The target is molybdopterin adenylyltransferase.

Target sequence: MAPVRAVVVVASNRAAAGVYDDATGPVIVEALTAWGFAVEAPVVVPDGDPVGRAIADAVDGGARVVLTTGGTGLTPTDLTPEATRPLLDREVPGVAESIRAHGVAKGIPTAALSRGLAGVSGSCLVVNLPGSKGGVKDGLAVLEPLVRHAVEQIVGSDH

Starting nanobody, numbered sequentially along its chain: QVQLVESGGGSVQPGGSLRLSCVVSGYSFSEIVAGWFRQVPGKGLEWVSGIIVSTRATYYADSVKGRFTISQDNAKNTVYLQMNSLKPEDTAMYYCAALVLDLASGDVTVYWGKGTQVTVSS

Predicted starting complex, target first:
């Protein structure tokens, strides 16, 4: 038995090199599983182009949800949005803005600095989450009530 | 060896209640993510409810919100699904599932029970 597939991509040079244990991937895996998705171990890759390749591979492999974490800030190696944008057939900016707004509303003004995107690639919802545990929790809180509806709408299913 | 044993299924009339149990053995209960799925013959698998045991965070499909409650008893290594206000469309085989994430290796494994039948008919 196989529920609808979701993939977690972790963008981190340090985690990919083994210098740093990823703290955010497991949190996302647990949430997606609790929401009824089939999820495997997080795909950990360096910042930049490898993130885009991981997203594309997940979409090609039949994932209906891809959540990324990391690479959404202002440093020169924060390139997840740039790696994601070419893959999106349609943007869903309200999701990305809601994630930023959630952090700001909780009193974290720097949440507004995240450059994460949300959109559709083929039949897959793709969302960039911030790399911090707090930012991931904000993203998951926004996505929980909507992610299953979004997946169903993308393929034209009625609710 | 991780094993899941469901129980508590049966036949009830519409409006009735049942409580399903899923006993988990062979792994640390506090570290699992658990859920319930159901399947009607000739249809796909449908997610019903999930729980993150470590945080007790609970989640529900829209079709069961307000009628079903997922819970846990850590002393008994058991996850429950309390099903109230049952409808004929709740008739299905109900499966317990548990996700085990090995943080050291990053391996993710999902274990399934064999299921327990729930039948709602007059």
């Amino acid at each position: 038995m196989a529920p609808v597939r979701a993939v977690v991509v972790v963008a981190s040079n340090r985690a990919a090199a083994g210098v740093y244990d990823d703290a955010t991937g497991p949190v996302i895996v647990e949430a997606l599983t609790a929401w009824g998705f089939a999820v495997e171990a997080p795909v950990v890759v360096p910042d930049g182009d490898p993130v885009g390749r991981a997203i594309a591979d997940a979409v090609d492999g039949g994932a209906r949800v891809v959540l990324t974490t990391g690479g959404t800030g202002l440093t020169p190696t924060d390139l997840t949005p740039e790696a994601t944008r070419p893959l999106l057939d349609r943007e869903v900016p309200g999701v990305a803005e809601s994630i930023r707004a959630h952090g700001v509303a909780k009193g974290i003004p720097t949440a507004a600095l995240s450059r994460g995107l949300a959109g559709v690639s083929g039949s897959c919802l793709v969302v960039n989450l911030p790399g911090s545990k707090g930012g991931v929790k904000d993203g998951l809180a926004v996505l929980e009530p909507l992610v299953r509806h979004a997946v169903e709408q993308i393929v034209g299913s009625d609710h | 060896q991780v094993q899941l044993v469901e129980s508590g299924g049966g036949s009830v009339q519409p409006g009735g209640s049942l409580r399903l149990s899923c006993v988990v053995s062979g792994y640390s209960f506090s570290e699992i993510v658990a859920g319930w799925f159901r399947q009607v013959p000739g249809k796909g698998l449908e997610w019903v409810s999930g729980i993150i045991v470590s945080t007790r965070a609970t989640y529900y499909a829209d079709s069961v919100k307000g009628r079903f409650t997922i819970s846990q008893d850590n002393a008994k290594n058991t996850v429950y699904l309390q099903m109230n206000s049952l409808k004929p469309e709740d008739t299905a085989m109900y499966y317990c599932a548990a996700l085990v994430l090995d943080l050291a290796s990053g391996d993710v494994t999902v274990y399934w029970g064999k299921g327990t039948q729930v039948t709602v008919s007059s």

Every structure and binding effect described here is computed, not measured.

## Variant 1: Y59D

Judged against the starting design, our first reference, Y59D confers greatly diminished predicted binding. The binder's Tyr59, in CDR2, rests against Ala34, Trp35 and Glu144 on the target's helices, and with aspartate there the complex has no reliable pose. Aspartate gives up the broad ring and would bring a negative charge near target Glu144, and either could plausibly hurt. Tyr59 stays.

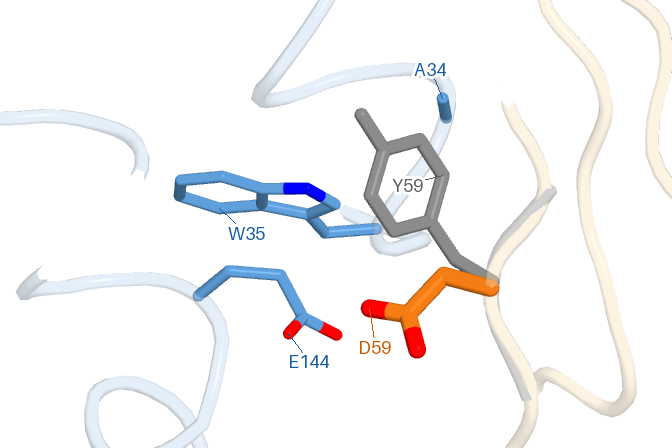
Y59D laid onto the reference pose, with the old side chain in gray, the new one in orange, and target Ala34, Trp35 and Glu144 in blue. In every panel, a dashed line is a polar contact in that particular model; some don't hold up in repeat predictions, and the text doesn't count them.

## Variant 2: L99N and D107T

When introduced into this binder, L99N and D107T together improve predicted binding. Both lie in CDR3. Asn99 sits against target Thr33 as leucine did, while Thr107 grazes target Ala41, where aspartate had no lasting contact. The binder's Leu101 also gains a contact with target Val29.

Removing a negative charge near target Glu40 may help, as may placing a polar amide beside a threonine, but the two contributions cannot be separated here. Both changes enter the reference.

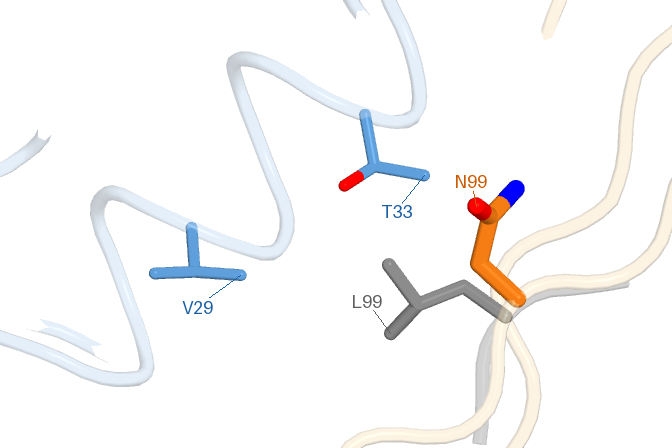
L99N, shown with target Val29 and Thr33.

## Variant 3: N99V

The N99V variant is likely to bind the target about as well as the reference. Valine meets target Thr33 just as asparagine does. Since a small hydrocarbon side chain can stand in for the amide, this contact seems not to require polarity. The reference keeps Asn99.

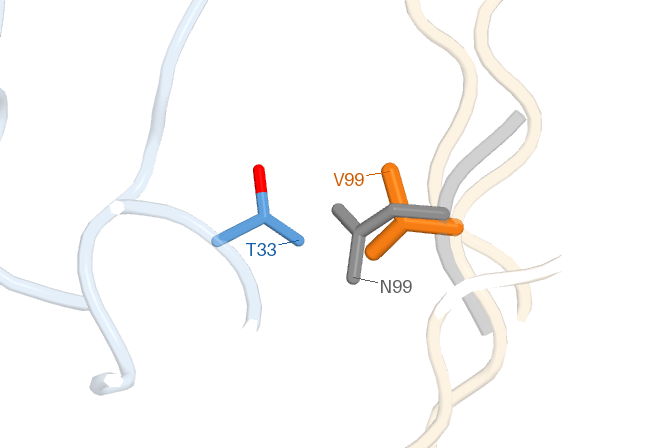
N99V beside target Thr33.

## Variant 4: S28T

Per the model, binding after S28T moves upward relative to the reference. Neither serine nor threonine at this CDR1 position stays in touch with the target, so the contacts do not explain the gain. Threonine's branched side chain might restrict the loop's shape, though that is conjecture. Thr28 is carried forward.

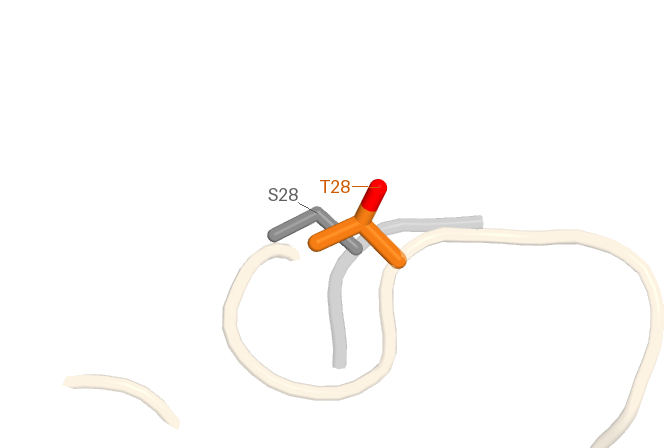
S28T, with no target residue near enough to be drawn.

## Variant 5: L101S

Compared with the reference, L101S confers much weaker predicted binding. In the current pose, Leu101 of CDR3 leans on Ala41 in a target loop, whereas serine keeps no regular contact. The likely cost is lost hydrophobic packing, since serine is too short and polar to cover the same surface. Leu101 is retained.

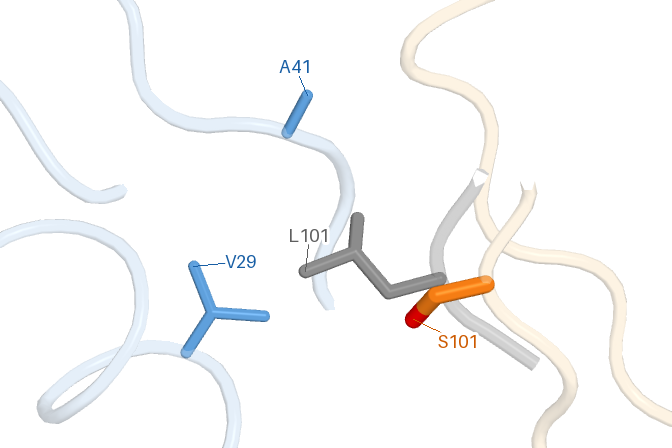
L101S, shown with target Val29 and Ala41.

## Variant 6: N99F and G106M

Introduced together, N99F and G106M impair predicted binding. In CDR3, Phe99 still contacts target Thr33, and Met106 settles against target Ala41, which glycine only brushed. Meanwhile, the binder's framework Leu45 loses its contact with target Pro3.

Added bulk in the loop may shift how the framework sits, although neither change can be singled out. A fuller contact in one place need not improve the whole interface, and the pair is dropped.

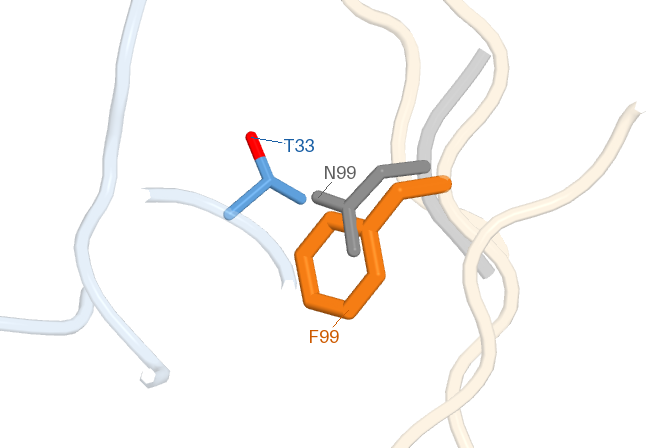
N99F next to target Thr33.

## Variant 7: Y59F

The Y59F variant is likely to bind far less avidly than the reference. Phenylalanine preserves the ring's contacts with target Ala34, Trp35 and Glu144, but binder Leu45 again parts from target Pro3. Only a hydroxyl has been removed, and the local contacts do not account for so large a drop. The reference is unchanged.

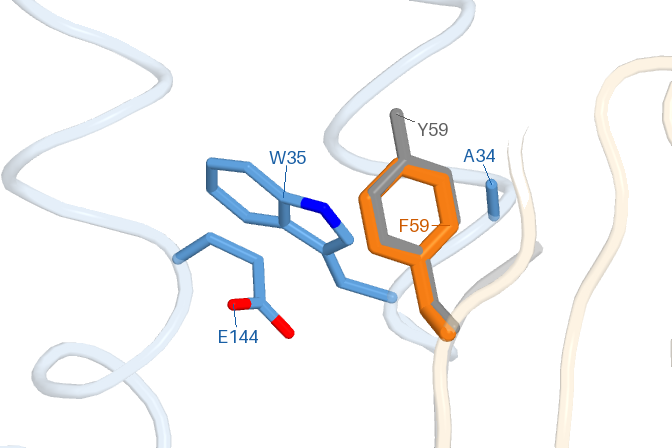
Y59F among target Ala34, Trp35 and Glu144.

## Variant 8: Y59L

Modelled binding after Y59L moves sharply downward from the reference. Tyrosine's packing against target Ala34, Trp35 and Glu144 gives way to a complex that cannot be placed with confidence. Leucine is uncharged and hydrophobic, so the result suggests that this patch also asks for the reach and flat shape of a ring. Leucine is not adopted.

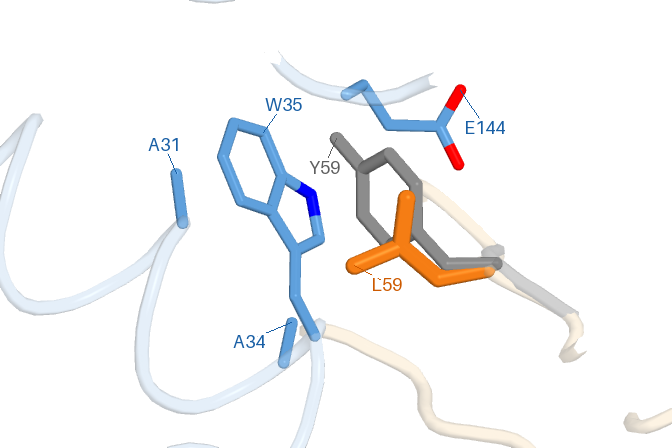
Y59L overlaid on the reference pose, with target Ala31, Ala34, Trp35 and Glu144.

## Variant 9: Y59I and G106I

Judged against the reference, Y59I with G106I confers greatly diminished predicted binding. The pose is too uncertain to assign contacts to either isoleucine. Losing the ring beside target Trp35 would fit the aspartate and leucine results, but replacing the binder's flexible Gly106, near target Ala41, could also contribute. Neither change is kept.

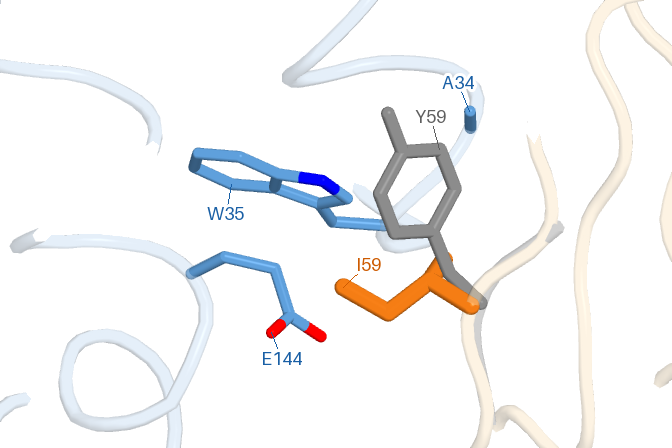
Y59I superimposed on the reference pose, with target Ala34, Trp35 and Glu144.

## Variant 10: I52K and S54N

When made in this binder, I52K and S54N severely impair computed binding. In the reference's CDR2, Ile52 lies against target Glu30 and Ala34, a helical turn apart, and Ser54 just reaches Glu30. The variant yields no dependable pose.

Lysine might look like a natural partner for glutamate, but here it probably puts a charge where nonpolar packing is needed. The effect of Asn54 is not isolated, and both changes are set aside.

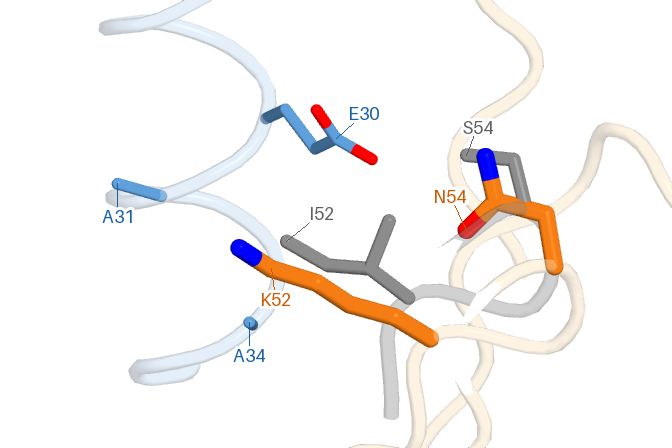
I52K and S54N, shown with target Glu30, Ala31 and Ala34.

## Variant 11: Y59F and G106Q

The variant carrying Y59F and G106Q is expected to bind about as well as the reference. Phe59 keeps tyrosine's contacts with target Ala34, Trp35 and Glu144, and Gln106 skims target Ala41 much as glycine does.

Because Y59F alone fares so poorly, glutamine appears to offset its cost, though the contacts do not reveal how. The reference retains Tyr59 and Gly106.

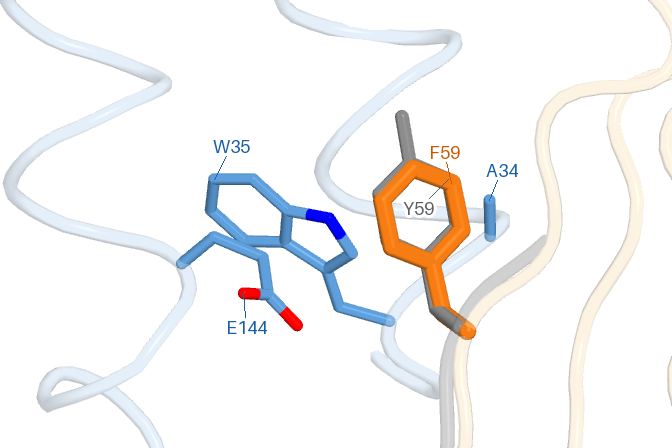
The Y59F change of this pair, with target Ala34, Trp35 and Glu144.

## Variant 12: I52T

Per the model, binding after I52T falls far below that of the reference. Isoleucine's contacts with target Glu30 and Ala34 give way to an uncertain pose. Threonine is similarly branched but smaller and more polar, so this single change points to a need for hydrophobic bulk against the helix. Ile52 stays.

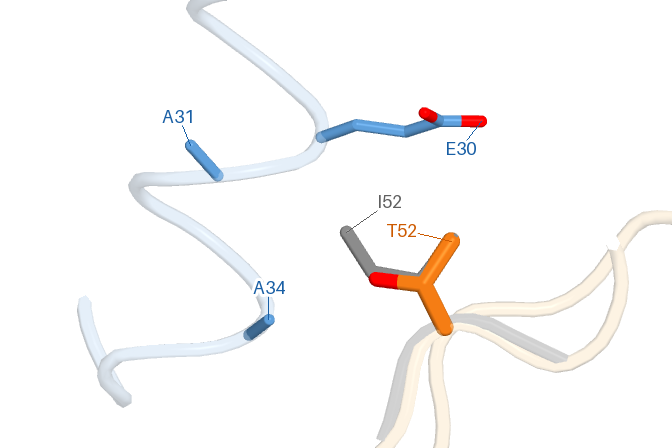
I52T laid over the reference pose, with target Glu30, Ala31 and Ala34.

## Variant 13: T107E

Relative to the reference, T107E confers diminished predicted binding. Glutamate, like threonine, makes only glancing contact with target Ala41. Farther away, the binder's framework Trp47 loses both its packing against target Ala34 and its hydrogen bond to that residue's backbone.

Repulsion from target Glu40 is a possible cause, consistent with the earlier gain when the binder's Asp107 is replaced as part of a pair. Thr107 is kept.

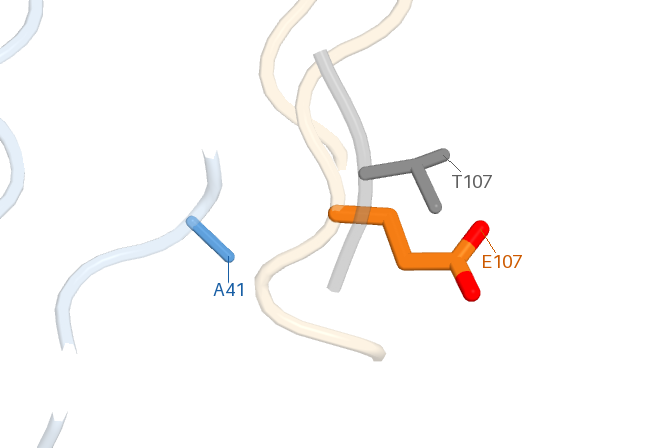
T107E near target Ala41.

## Variant 14: Y59F and L101Y

When introduced together, Y59F and L101Y improve predicted binding. Phe59 holds the familiar patch of target Ala34, Trp35 and Glu144. Where Leu101 touched only Ala41, Tyr101 spans target Pro26 and Val29 on the helix and Ala41 and Pro42 on the loop.

The framework contacts shift too. Binder Gln39 meets target Met1, and the backbone of binder Tyr60 forms a hydrogen bond with target Arg148. Binder Trp47 loses its packing and hydrogen bond with target Ala34, so those contacts appear dispensable in this setting.

The broad ring of Tyr101 is an attractive explanation, since aromatic faces pack well against proline and other nonpolar side chains. However, L101Y is not tested alone, so the credit belongs to the pair. Both changes join the reference.

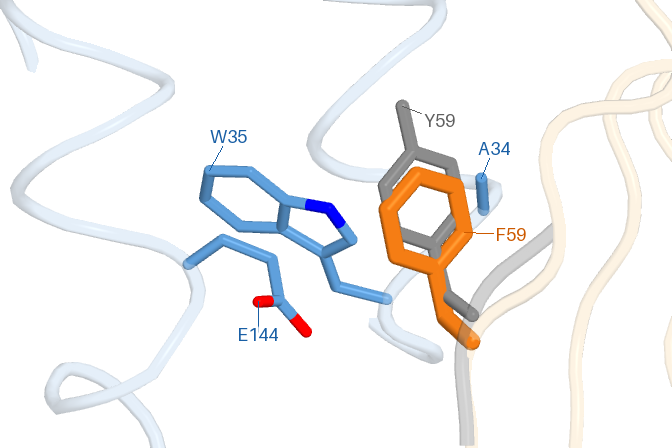
Y59F in this variant, with target Ala34, Trp35 and Glu144.

## Variant 15: F59H and N99L

The variant with F59H and N99L is likely to bind far less avidly than the reference. His59 keeps the packing against target Ala34, Trp35 and Glu144 and adds hydrogen bonds to Trp35 and Glu144. Leu99, the starting residue, still contacts target Thr33. However, binder Gln39 loses target Met1, and binder Tyr60 loses its backbone bond to target Arg148.

New hydrogen bonds may fail to repay the cost of taking a polar ring out of water. Restoring leucine could also undo part of an earlier gain. Neither change is carried forward.

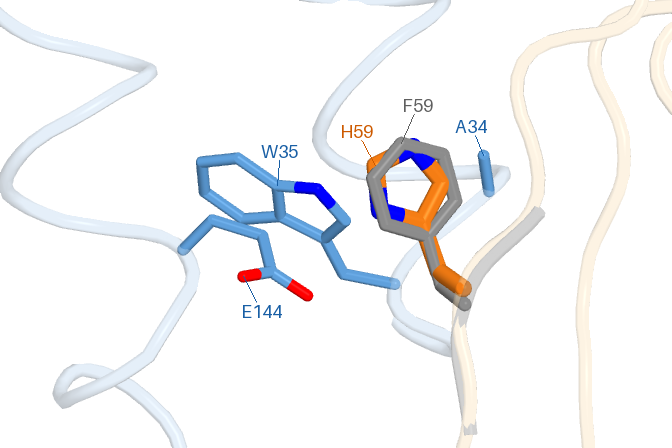
F59H, shown with target Ala34, Trp35 and Glu144.

## The resulting design

The best design overall is variant 14, which carries S28T, Y59F, L99N, L101Y and D107T. It is predicted to bind far better than the starting nanobody, and its interface is modelled with confidence.

Final sequence: QVQLVESGGGSVQPGGSLRLSCVVSGYTFSEIVAGWFRQVPGKGLEWVSGIIVSTRATFYADSVKGRFTISQDNAKNTVYLQMNSLKPEDTAMYYCAANVYDLASGTVTVYWGKGTQVTVSS

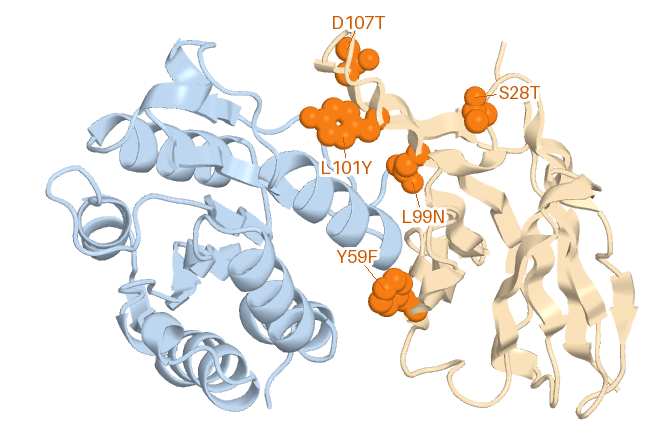
The whole final complex, with the target in pale blue, the binder in pale orange and the side chains that differ from the start as orange spheres.

## What this target wants

The predictions favor nonpolar packing from CDR2 against the target's helices, with Ile52 against target Glu30 and Ala34 and an aromatic ring at binder position 59 against target Ala34, Trp35 and Glu144. Tyrosine serves there, while phenylalanine holds up only alongside G106Q or L101Y.

In CDR3, they favor a large side chain at position 101, best seen as Tyr101, paired with Phe59, bridging the target's helix and loop. Compact asparagine or valine suits position 99, and neutral threonine suits 107. Thr28 in CDR1 helps for reasons the contacts leave open. Binder Val33, Phe37, Leu45, Trp47, Val108 and Trp112 also carry the interface, but their preferences are untested.

The predictions argue against aspartate or aliphatic residues at binder position 59, polar replacements at 52, serine at 101 and negative charge at 107. They also disfavor Phe99 with Met106, and His59 with Leu99, where contacts gained locally come with contacts lost in the framework.